Client: The target is an IPExxxVDY family protein from Flavobacterium: MIIGNKENFAIEFEKLNSNPEMGYGKLWLQNNFFGTKEDLIYLNGYLLSLLDEILNAKIITLNIEDKNPIELFNFLKYFGRNYLILGSTFTDDFEAYCYKSNEKIFLIWKLREVEMIFDELKNYDREIQFCNANYIEIKIVKEDFINQLNKA

The starting design is a 92-residue minibinder: SDEDDEELYEELVEEVEEIVEEYKRKGGPEHVEYAERMLDVVRDGKGMFRGVSEVMNAYLRKFKGSPAVPEFKEFYRKVLEAIVNYERRRRQ

Where does it sit?

Consultant: Mostly against target loops. Binder helix 3 meets the target's Y42, Y46, T89, I117 and the acidic D92 and D93, while helix 4 covers the target's N19, E21, M22 and L40 through Y42. All structures and binding effects here are predicted, not measured.

Client: What happens with S53H and N57R, both in helix 3?

Consultant: S53 hydrogen-bonds to target T89, and N57 rests against target I117. The variant comes out far ahead in the prediction and becomes the running best. H53 touches target D39 and T89, while R57 keeps I117 and takes over a salt bridge to target D93 from binder R61. Fuller packing and a well-placed positive charge may both help, but their shares cannot be separated.

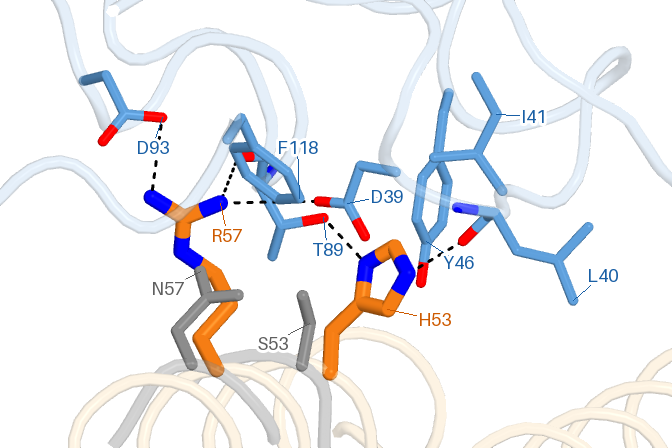
S53H and N57R near target D39, T89 and D93, with old side chains gray, new ones orange and target residues blue. Only one of the repeated predictions is pictured each time, with dashes for its possible hydrogen bonds; some don't hold up in repeat predictions, and the text doesn't count them.

Client: From there, what about H53V with R77F?

Consultant: H53 lies against target D39 and T89, and R77, in helix 4, against target L16 and L40. This is expected to be a much weaker binder, so neither edit stays. No reliable placement on the target emerges, leaving no contacts to explain the loss.

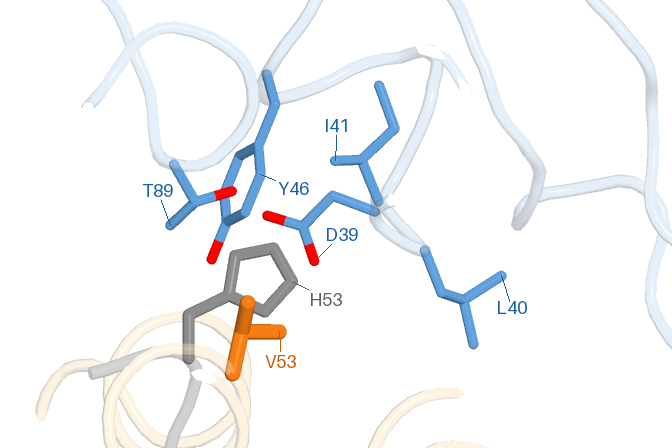
H53V beside target D39, Y46 and T89.

Client: And D2S?

Consultant: D2, in helix 1, has no consistent contact with the target. The prediction is essentially unchanged, and D2 stays. Serine finds no partner either, as suits a position away from the interface.

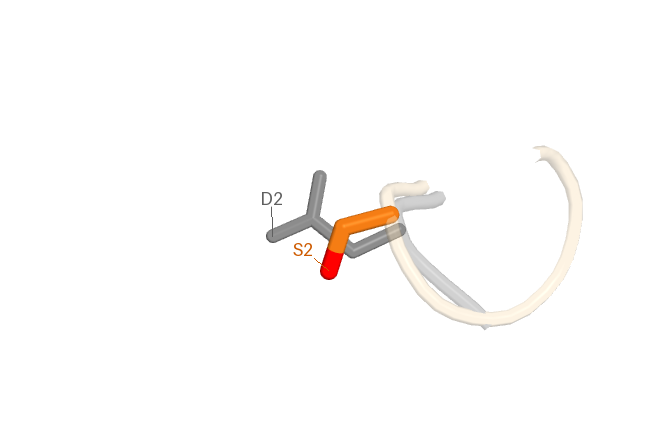
D2S, with the old binder laid onto the new pose and no target residue close enough to draw.

Client: What does L80R do?

Consultant: L80, in helix 4, nestles among target M22, L40 and I41. The variant falls far behind the running best in the prediction and is dropped. Its position on the target is unresolved, but a long, charged side chain probably suits this hydrophobic patch poorly.

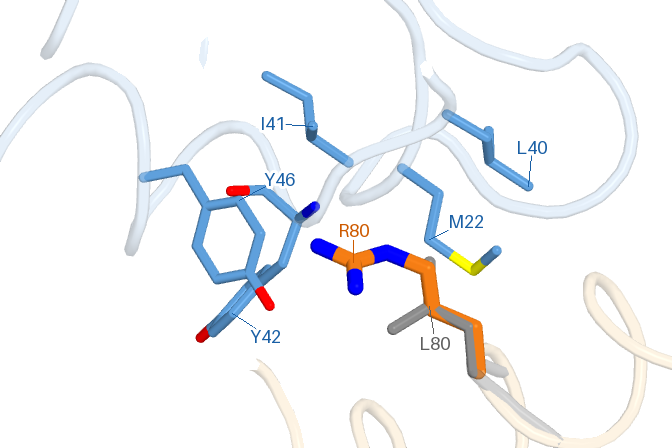
L80R laid onto the earlier design's pose, near target M22, L40 and I41.

Client: How about L80V?

Consultant: This replaces the same leucine against target M22, L40 and I41. A much weaker binder is expected, so L80 remains. Again there is no dependable pose. Valine is nonpolar but shorter and less comfortable in a helix, suggesting that hydrophobicity alone is insufficient.

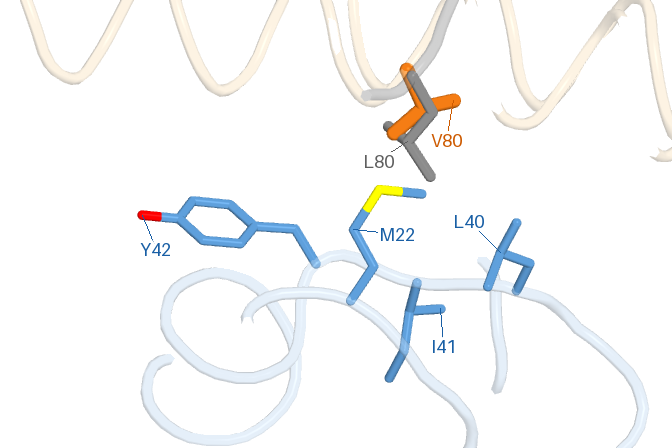
L80V facing target M22, L40, I41 and Y42.

Client: What about M56Y, in helix 3?

Consultant: M56 makes no lasting contact with the target. The variant comes out ahead in the prediction and is the new running best. Y56 only grazes target D39, but binder L60 gains contact with target F118, and binder Y76 hydrogen-bonds to the backbone of target L40. Binder K64 loses target I117 and D119. The benefit may be indirect, through how the helices settle.

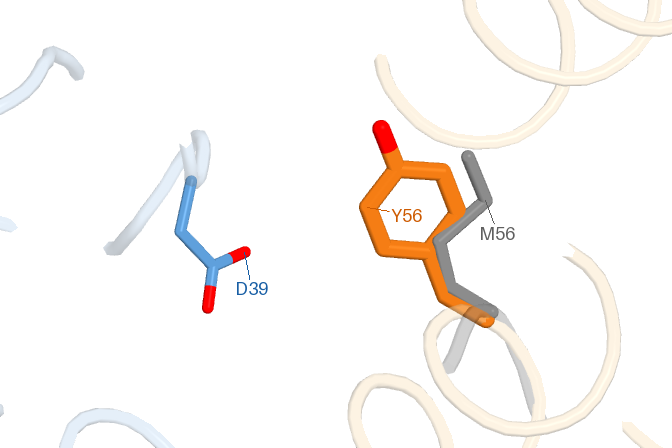
M56Y beside target D39.

Client: Suppose F49M and R57Y come together?

Consultant: F49, in helix 3, leans on target Y42 and Y46, with a backbone hydrogen bond to Y46. R57 now forms salt bridges with target D39 and D93 and touches I117. The prediction puts this variant behind, and it is set aside. M49 retains only the packing against Y46. Y57 touches target D92, I117 and F118 and hydrogen-bonds to D93, but cannot form salt bridges. Either the lost ring at 49 or the lost charge at 57 could be responsible.

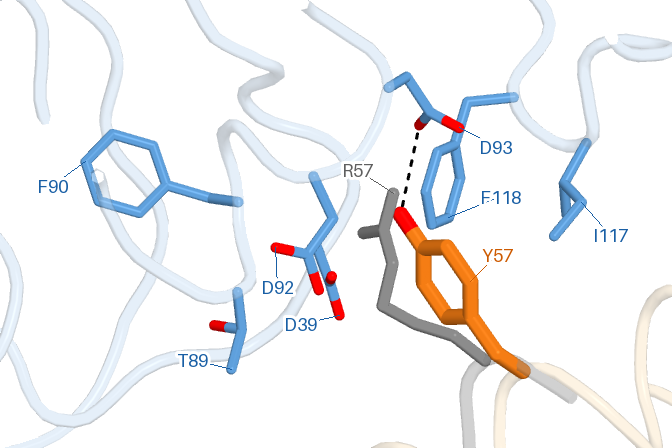
R57Y among target D39, D92, D93, I117 and F118.

Client: And R57V alone?

Consultant: The arginine again starts out paired with target D39 and D93, alongside I117. Valine is expected to give a weaker binder, so R57 stays. V57 keeps only I117, and binder H53 loses target Y46 and T89. Both replacements at 57 fit the idea that this acidic surface prefers a positive charge.

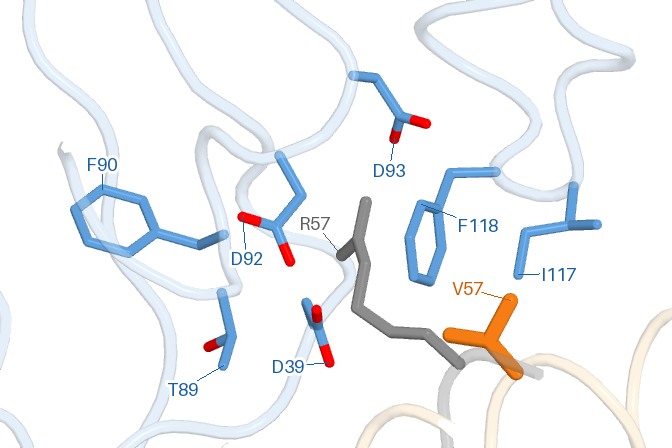
R57V near target D39, D93 and I117.

Client: How do E54Q and I83L fare?

Consultant: E54, in helix 3, touches target T89 and sits near the similarly charged D92. I83, in helix 4, has no regular target partner. The pair comes out ahead in the prediction, and both edits join the running best. Q54 keeps T89, L83 still has no regular partner, and binder E87 gains contact with target Y42. Relief of charge repulsion is plausible, though I83L may also contribute.

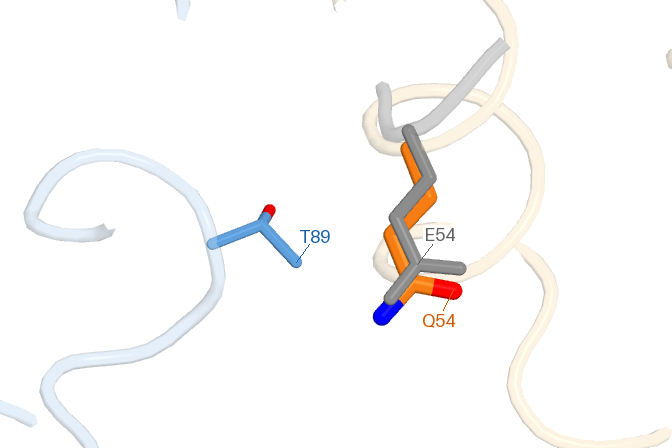
E54Q next to target T89.

Client: What of F49W with L80V?

Consultant: F49 meets target Y42 and Y46, and L80 meets target M22, L40 and I41. This variant is expected to be a far weaker binder and is discarded. W49 keeps Y42 and the backbone hydrogen bond but loses its packing against Y46, while V80 reaches only M22. Given its earlier result alone, L80V could account for the drop, leaving tryptophan's effect uncertain.

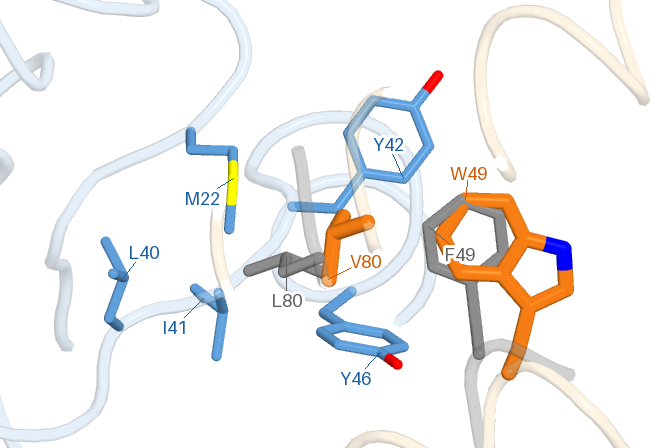
F49W and L80V with target M22, L40, I41, Y42 and Y46.

Client: And E81Q with E87N, in helix 4?

Consultant: E81 hydrogen-bonds to target N19 and touches M22, while E87 lies against target Y42. The variant comes out about level in the prediction, so the running best stands. Q81 keeps M22 but loses the N19 bond, and N87 gains a hydrogen bond to Y42. The changes may offset each other, or both may matter little.

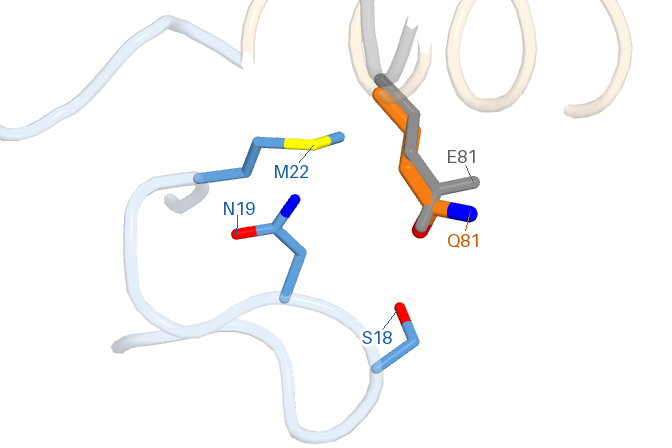
E81Q near target S18, N19 and M22.

Client: What does L80R do on the current running best?

Consultant: L80 still sits against target M22, L40 and I41. The variant again lands far behind in the prediction and is not kept. No trustworthy pose emerges, consistent with this patch disfavoring charge in either background.

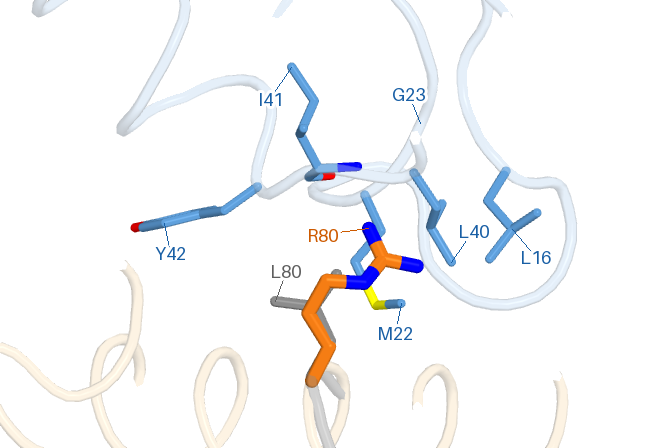
L80R overlaid on the earlier design's pose, with target L16, M22, L40 and I41.

Client: How about F49I and Q54N?

Consultant: F49 spans target Y42 and Y46, and Q54 touches target T89. A much weaker binder is expected, and neither edit carries forward. I49 reaches only Y46, the shorter N54 loses T89, and binder H53 and Y76 lose hydrogen bonds to the target. The smaller side chains may unsettle the wider interface, though neither edit is isolated.

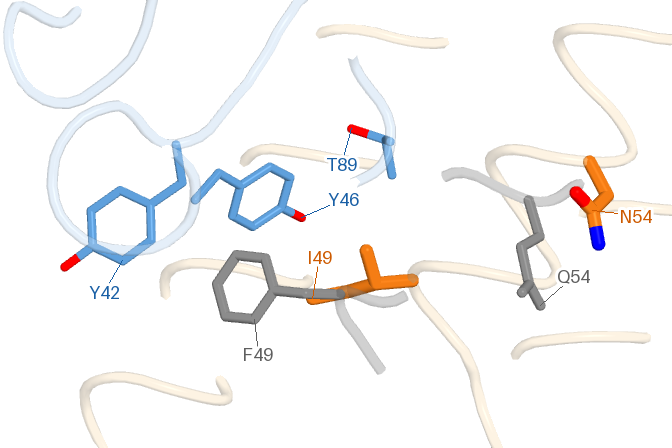
F49I and Q54N beside target Y42, Y46 and T89.

Client: What happens with L80A and V84S?

Consultant: L80 covers target M22, L40 and I41, and V84, a helical turn along, touches target E21, M22 and Y42. In the prediction this variant comes out far behind, so both originals stay. A80 retains only M22, whereas S84 keeps M22 and Y42 and hydrogen-bonds to E21. Lost packing at 80 fits the earlier variants, but a polar residue at 84 may add to the cost.

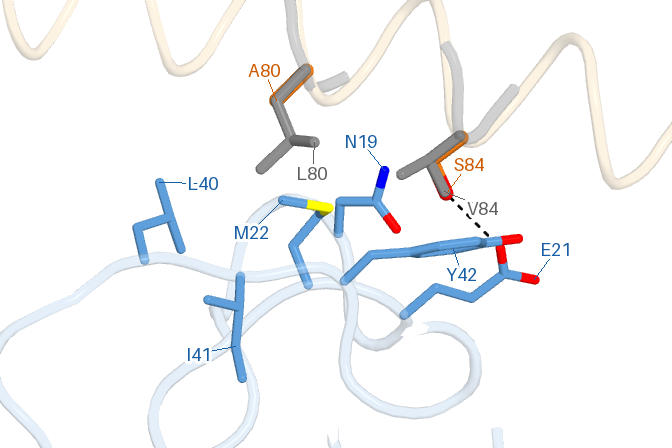
L80A and V84S among target E21, M22, L40, I41 and Y42.

Client: And Y76F with R91Q, in helix 4?

Consultant: Y76 rests on target L40 and hydrogen-bonds to its backbone, while R91 just brushes target Y42. Predicted binding is about the same, and the edits are not adopted. F76 lacks the hydroxyl and only skims L40, and Q91 has no stable contact. New interactions elsewhere, including a salt bridge from binder R50 to target D92, may compensate.

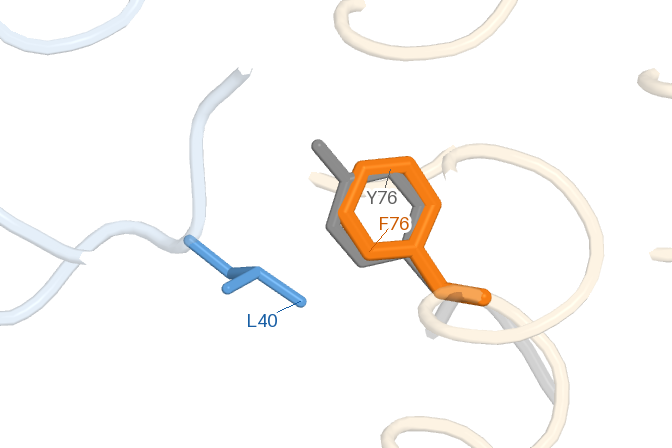
Y76F beside target L40.

Client: Which design is best overall?

Consultant: The one carrying S53H, E54Q, M56Y, N57R and I83L, which is expected to be a much stronger binder than the start: SDEDDEELYEELVEEVEEIVEEYKRKGGPEHVEYAERMLDVVRDGKGMFRGVHQVYRAYLRKFKGSPAVPEFKEFYRKVLEALVNYERRRRQ

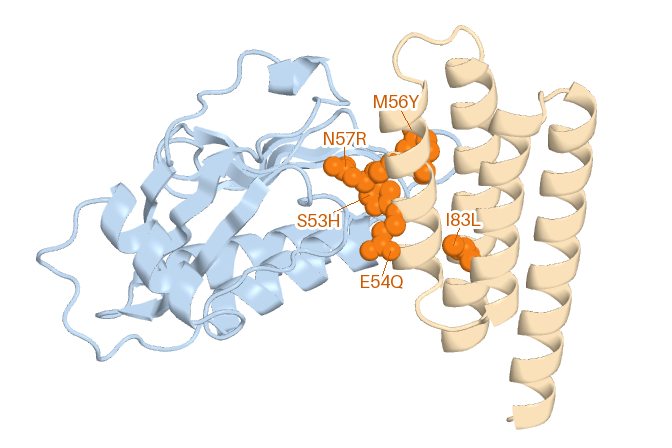
The final complex, with the target pale blue, the binder pale orange and side chains that differ from the start as orange spheres.

Client: So what does this target want from a binder?

Consultant: The predictions most clearly favor leucine at binder position 80, against target M22, L40 and I41, and arginine at 57, reaching target D39 and D93. Tyrosine at 56 helps, perhaps indirectly. From paired edits, with less certainty, they favor phenylalanine at 49 across target Y42 and Y46, histidine at 53 by target D39 and T89, and neutral glutamine at 54 near target T89. Binder positions 2, 76, 81, 87 and 91 appear to tolerate the edits tried. The predictions argue against shortening or charging position 80 or removing the positive charge at 57 and, more tentatively, against losing the ring at 49 or placing an acid beside target D92.